Mutating a minibinder against UPF0102 protein M998_1397

The starting design is a 65-residue minibinder that lays its third strand alongside a strand of its target, UPF0102 protein M998_1397 from Morganellaceae. Structures and outcomes here are computed rather than measured, with binding judged from each predicted interface.

Target sequence: MQAIKKSLKWLTGRYYENQVLAFLKQQGLTFVERNARNRRGEIDLIMRDKTGWIFVEVRFRKNCDYGDALLSVNWHKRKKLLAAAKYWLAQRHESFETSACRFDICAITGNQFEWIQNAFNDSDYT

Starting binder sequence: MEKESFLIIMERGEGKWRVTVYERSRNPEQNYTLVVKKHSAESESPLEVLEEIAREMQEDYEASQ

Binder T33 and V35 make backbone hydrogen bonds along target F113, W115 and Q117. From the binder's first two strands, I9 and Y22 rest on target L70, while E11 and R24 form salt bridges with target R78 and E114, respectively. Each variant is built from the current lead, initially this design, and compared with it. Mutated residues always belong to the binder, and the residues they contact to the target.

1. What happens with E14->Q, R24->Y, Q30->A and L34->A? E14 lies against W75, R24 pairs with E114, Q30 grazes Q26 and Q27, and L34 covers W115 and Q117. Result: The variant ranks far lower and cannot be placed reliably on the target. Losing a salt bridge and most of the leucine side chain could both matter, but their effects are not separated.

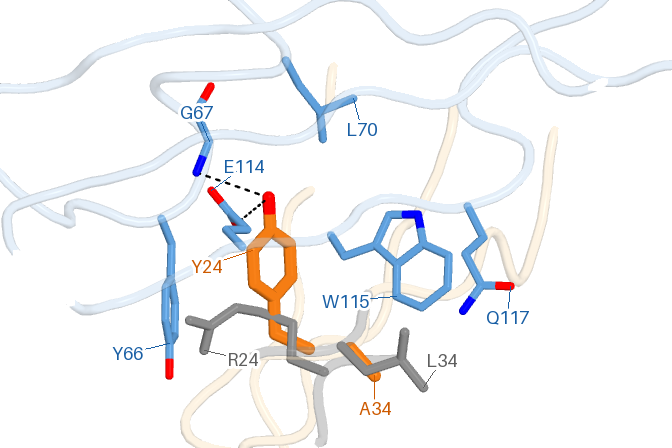
R24->Y and L34->A near target E114, W115 and Q117, with old side chains gray, new ones orange and target residues blue. Throughout, dashed lines are the polar contacts of just the one model drawn; the text counts only contacts that most of the models share.

2. How does the binder take K16->V, R18->Y, Y32->I and T33->I? Loop residue K16 has no lasting contact, while R18 meets W75 and the D124 backbone. On the third strand, Y32 sits against F23 and F113, and T33 against E114. Result: This set is expected to hurt badly, and the binder's placement becomes uncertain. With no dependable contacts to inspect, the cause remains open.

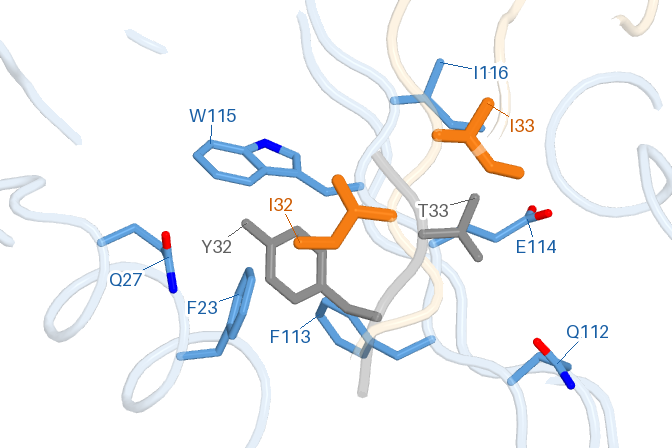
T33->I and Y32->I, overlaid on the starting pose, near target F23, F113 and E114.

3. What comes of M10->L, Y32->M, V35->T and E42->W? M10 makes no regular contact, Y32 touches F23 and F113, V35 leans on I116, and E42 sits near the similarly charged D124. Result: The variant ranks higher and becomes the current lead. T35 keeps the strand pairing and I116 contact while adding a hydrogen bond to E114. M32 holds tyrosine's partners, W42 reaches T126, L10 stays uninvolved, and binder R24 gains a salt bridge with D68. The added hydroxyl and the relief of charge repulsion are both plausible contributors.

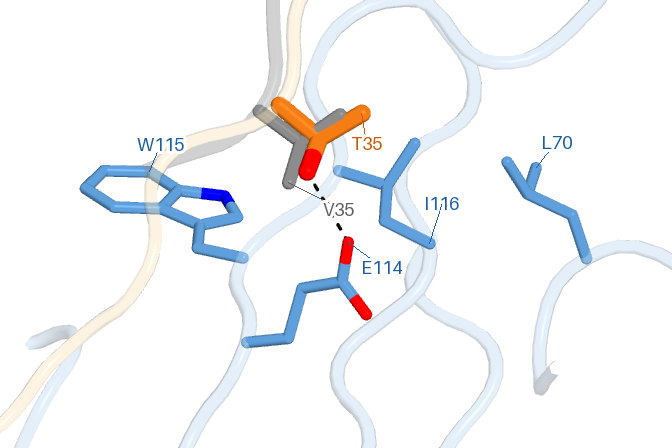
V35->T beside target E114, W115 and I116.

4. What does L34->E do alone? The leucine projects from the third strand onto W115 and Q117. Result: It is expected to hurt, so leucine stays. Glutamate only brushes W115 and loses Q117, suggesting that a charged group is a poor substitute for nonpolar cover over the tryptophan ring.

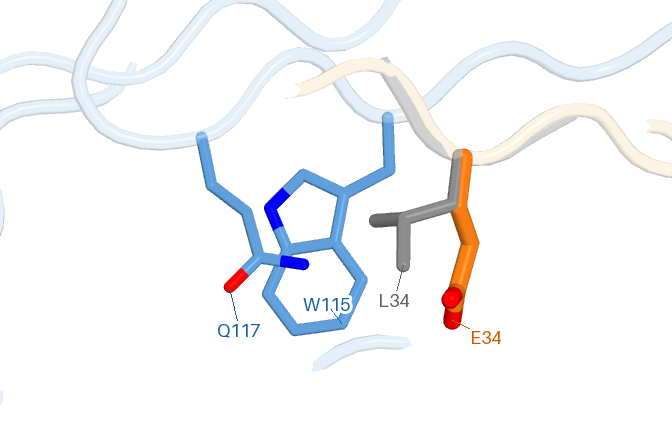
L34->E beside target W115 and Q117.

5. And G13->P? This glycine, in the loop between the first two strands, has no consistent target contact. Result: Proline ranks higher and is carried forward. Its ring settles against W75 on a target helix. Proline often stacks well on aromatic rings, and it may also stiffen the loop in a useful shape.

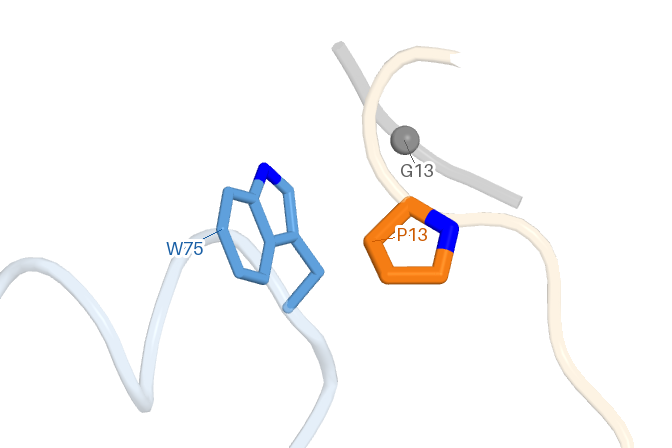
G13->P beside target W75.

6. How do R18->Y, R26->E, Q30->K and T35->V fare? In the current lead R18 forms a salt bridge with D124, R26 skims Q112, Q30 skims F23 and Q27, and T35 hydrogen-bonds to E114. Result: The variant ranks much lower. Y18 meets W75 and Y125, but E26 and K30 find no stable partner, and V35 lacks both the E114 bond and the backbone bond to Q117. Binder E14 also loses its bonds to W75 and K79, and binder M32 leaves F113. These scattered losses suggest a poorer fit overall.

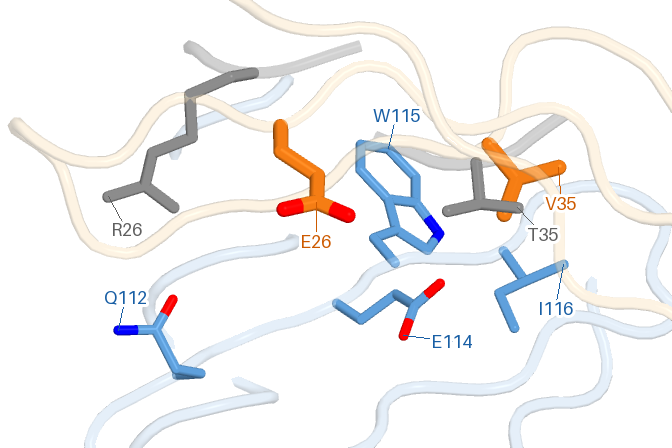
T35->V and R26->E near target Q112, E114, W115 and I116.

7. What follows from E14->D, R18->I, R24->K and L34->F? E14 engages W75 and K79, R18 pairs with D124, R24 bridges D68 and E114, and L34 lies over W115 and Q117. Result: The ranking is essentially unchanged, and the current lead stands. The shorter D14 keeps W75 but misses K79, I18 contacts Y125, K24 preserves both salt bridges, and F34 touches F23 and W115. Binder L7 and N31 also pick up contacts, so gains may be offsetting losses.

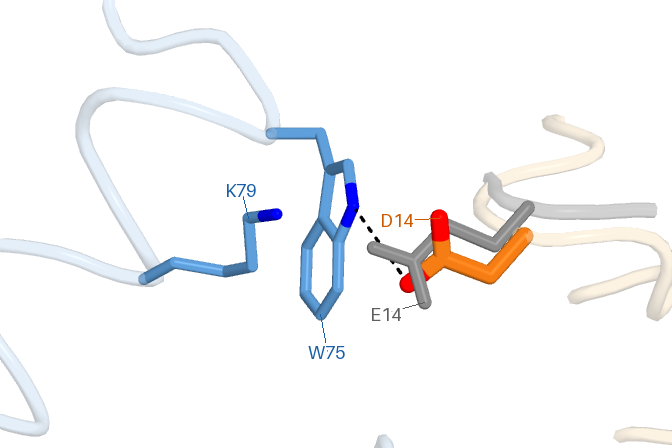
E14->D near target W75 and K79.

8. What is the effect of R18->H, Q30->M, T33->I and S40->V? R18 pairs with D124, Q30 is at the fringe of F23 and Q27, T33 rests on E114, and S40 scarcely reaches D124. Result: Together they are expected to help, and all four enter the current lead. H18 lies against Y125, M30 against F23 and V40 against D124. I33 spans Q112 and E114 with its backbone bonds intact, and binder N31 adds a hydrogen bond to Q112. Broader side-chain packing probably contributes, though this variant cannot divide the credit.

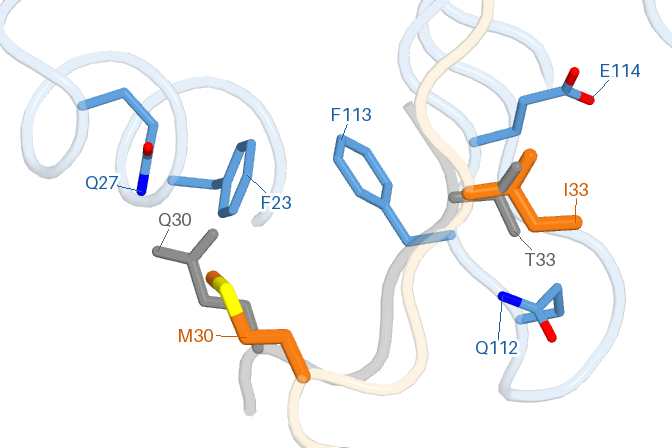
T33->I and Q30->M near target F23, Q112 and E114.

9. Where do E14->Y, M30->P, L34->D and T35->R take the design? E14 bonds to W75 and K79, M30 touches F23, L34 covers W115 and Q117, and T35 contacts E114 and I116. Result: It ranks far lower, with no trustworthy binding position. Aspartate at 34 may share glutamate's problem beside W115, though the other mutations also alter contacting side chains.

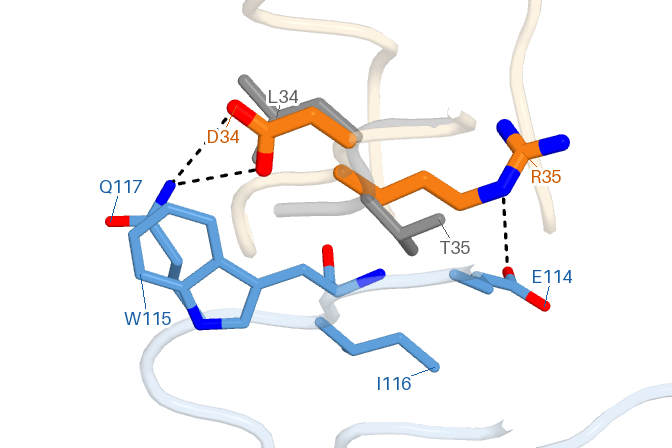
T35->R and L34->D along target E114, W115, I116 and Q117.

10. What about H18->Y, Y22->F, T35->V and W42->K? H18 touches Y125, T35 bonds to E114, and W42 now only grazes D124 and T126. Y22 nestles among L70, I116 and A119, hydrogen-bonding to the A119 backbone. Result: The combination is expected to hurt severely, leaving the binding arrangement unresolved. Y22->F and T35->V each delete a hydroxyl, so lost hydrogen bonds are one possible cause.

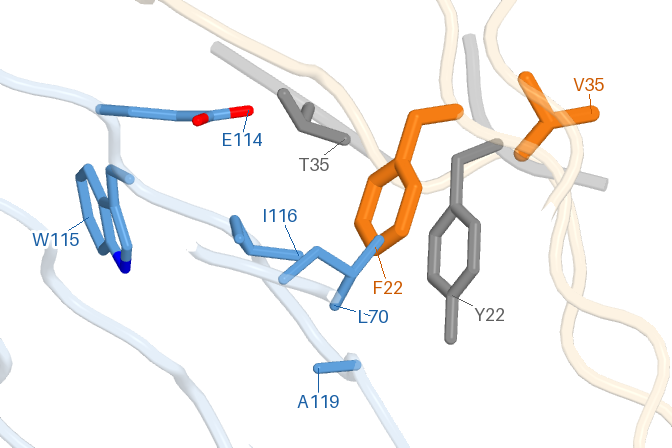
T35->V and Y22->F, overlaid on the current lead's pose, near target L70, E114, I116 and A119.

11. What if H18->R restores the original residue? The histidine, on the second strand, rests against Y125. Result: The reversal ranks lower, and histidine is kept. Arginine hydrogen-bonds to the D124 backbone but gives up Y125, and binder L7 slips off L70. A compact ring seems to suit this spot better than a long charged chain. Touching Y125 is apparently not enough, since Y18 did so in variant 6.

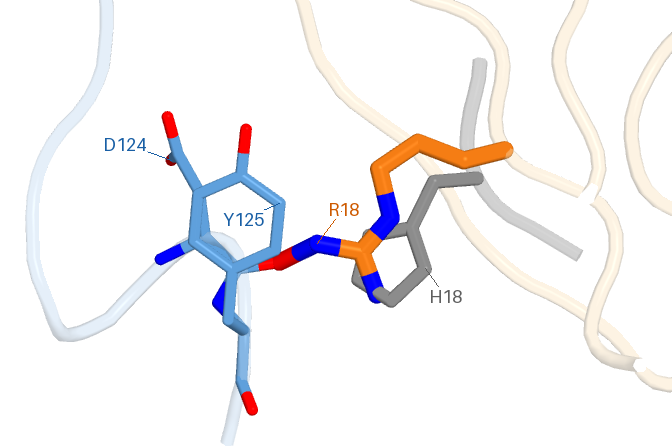
H18->R near target D124 and Y125.

12. How does the interface respond to I9->V, P13->L, E14->R and L34->P? I9 contacts L70 and L71, P13 and E14 both meet W75, E14 pairs with K79, and L34 covers W115 and Q117. Result: A steep drop in rank follows, and the prediction cannot settle on a placement. Arginine could repel K79, and proline could distort the pairing strand, but neither is tested alone.

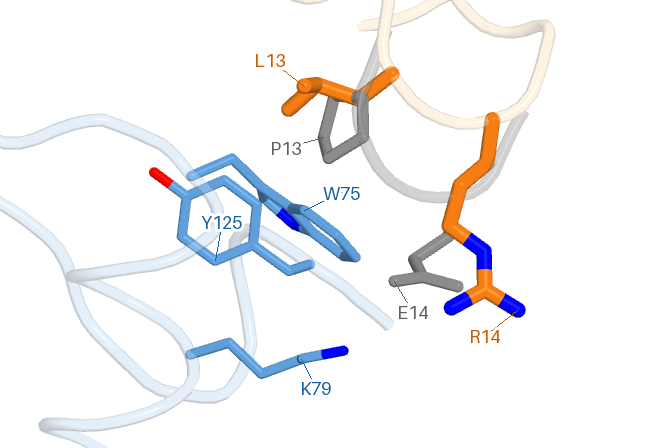
E14->R and P13->L near target W75, K79 and Y125.

13. What do L7->G, P13->G, R24->E and L34->A bring? L7 touches L70, P13 touches W75, R24 bridges D68 and E114, and L34 lies on W115 and Q117. Result: They are expected to hurt greatly, and no convincing complex emerges. Three nonpolar side chains shrink or vanish, while glutamate at 24 would face two acidic residues, so several causes are plausible.

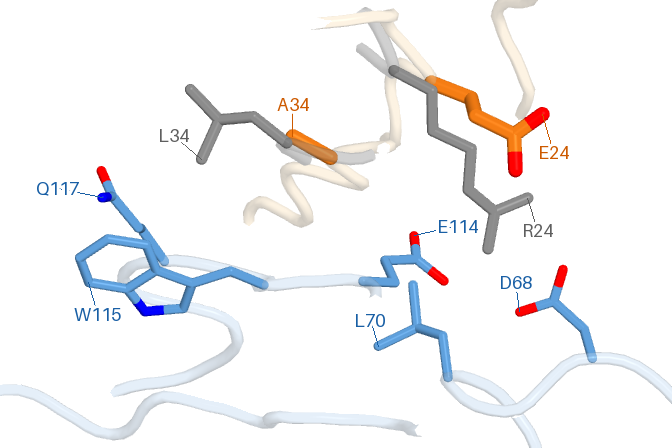
L34->A and R24->E, overlaid on the current lead's pose, near target D68, E114 and W115.

14. How do L7->R, Y22->M, M30->I and L34->V compare? L7 and Y22 share L70, with Y22 also meeting I116 and A119; M30 touches F23, and L34 touches W115 and Q117. Result: This variant ranks far below the current lead, its position on the target in doubt. A charge beside L70 and the loss of tyrosine's ring and hydroxyl may disturb the same greasy patch.

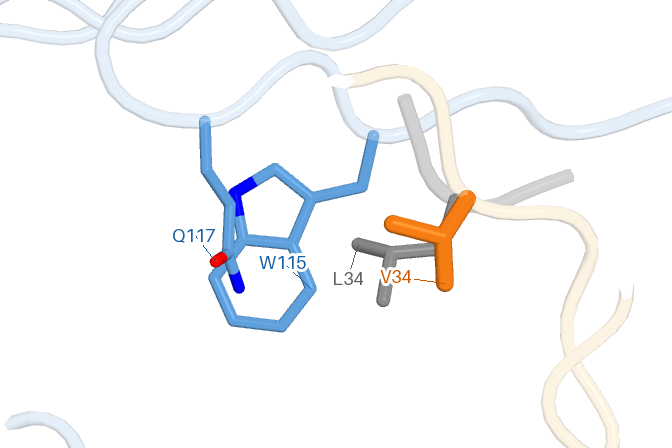
L34->V, overlaid on the current lead's pose, near target W115 and Q117.

15. What does P13->D change? The loop proline sits against W75. Result: Aspartate ranks lower and is not adopted. D13 touches and hydrogen-bonds to W75 and forms a salt bridge with K79, but neighboring binder E14 loses its W75 packing and K79 bridge. Binder R26 also loses a hydrogen bond to Q112. The new acid appears to take over its neighbor's role while sacrificing proline's rigidity.

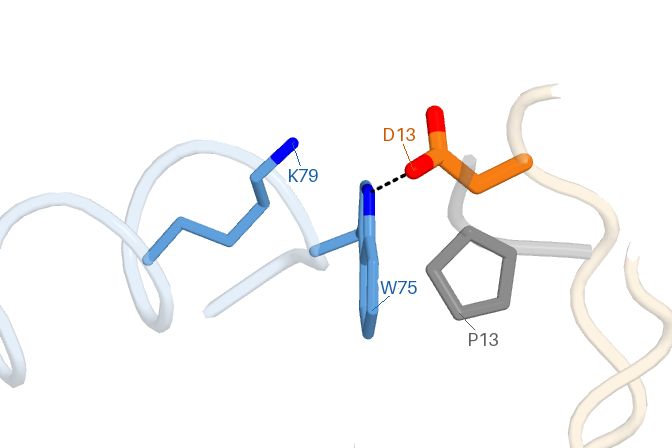
P13->D near target W75 and K79.

16. What happens with P13->G, Y22->F, T35->V and K37->N? P13 contacts W75, Y22 bonds to the A119 backbone, T35 bonds to E114, and K37 forms a salt bridge with D124. Result: The set is expected to hurt heavily, and the binder has no reliable placement. Each mutation removes a contacting group, so the losses may add up.

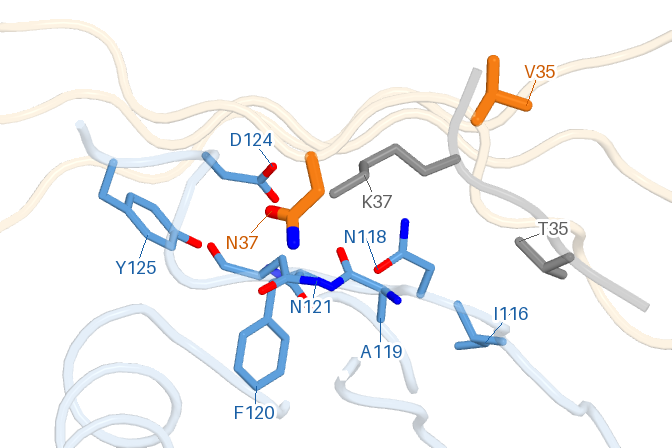
T35->V and K37->N, overlaid on the current lead's pose, near target I116, A119 and D124.

The best design overall is variant 8, which carries M10->L, G13->P, R18->H, Q30->M, Y32->M, T33->I, V35->T, S40->V and E42->W. It ranks far higher than the start and has a confidently predicted interface.

Final binder sequence: MEKESFLIILERPEGKWHVTVYERSRNPEMNMILTVKKHVAWSESPLEVLEEIAREMQEDYEASQ

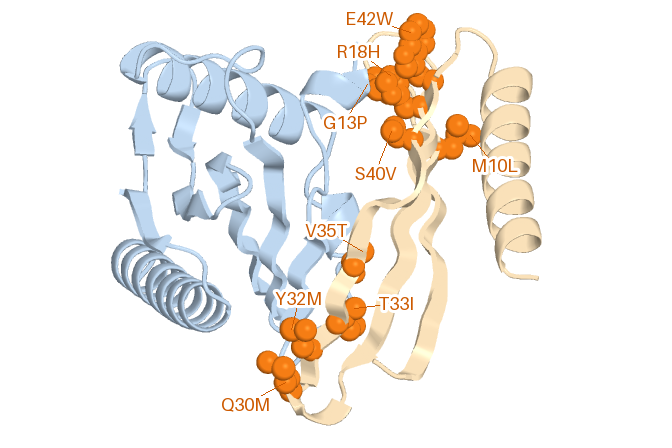
The final complex, with the target pale blue, the binder pale orange and side chains that differ from the start as orange spheres.

What does this target want from a binder? The predictions favor a strand paired along target F113 to Q117, with isoleucine at binder position 33, a sizeable nonpolar residue at 34 over target W115, and threonine at 35 bonding to target E114. Binder M30 and M32 cover target F23, while binder L7, I9 and Y22 gather around target L70, the tyrosine also bonding to target A119.

Around that core, the predictions favor proline at binder position 13 against target W75 and histidine at 18 against target Y125. They also favor complementary charges: acids at binder 11 and 14 for target R78 and K79, arginine or lysine at 24 for target D68 and E114, and lysine at 37 for target D124.

Single mutations give the clearest evidence, arguing against glutamate at 34, glycine or aspartate at 13, and arginine at 18. The other preferences rest on modelled contacts and grouped mutations. With that caution, the predictions also disfavor tyrosine at 18, shrinking L34, reversing the paired charges, and removing the hydroxyls of Y22 and T35.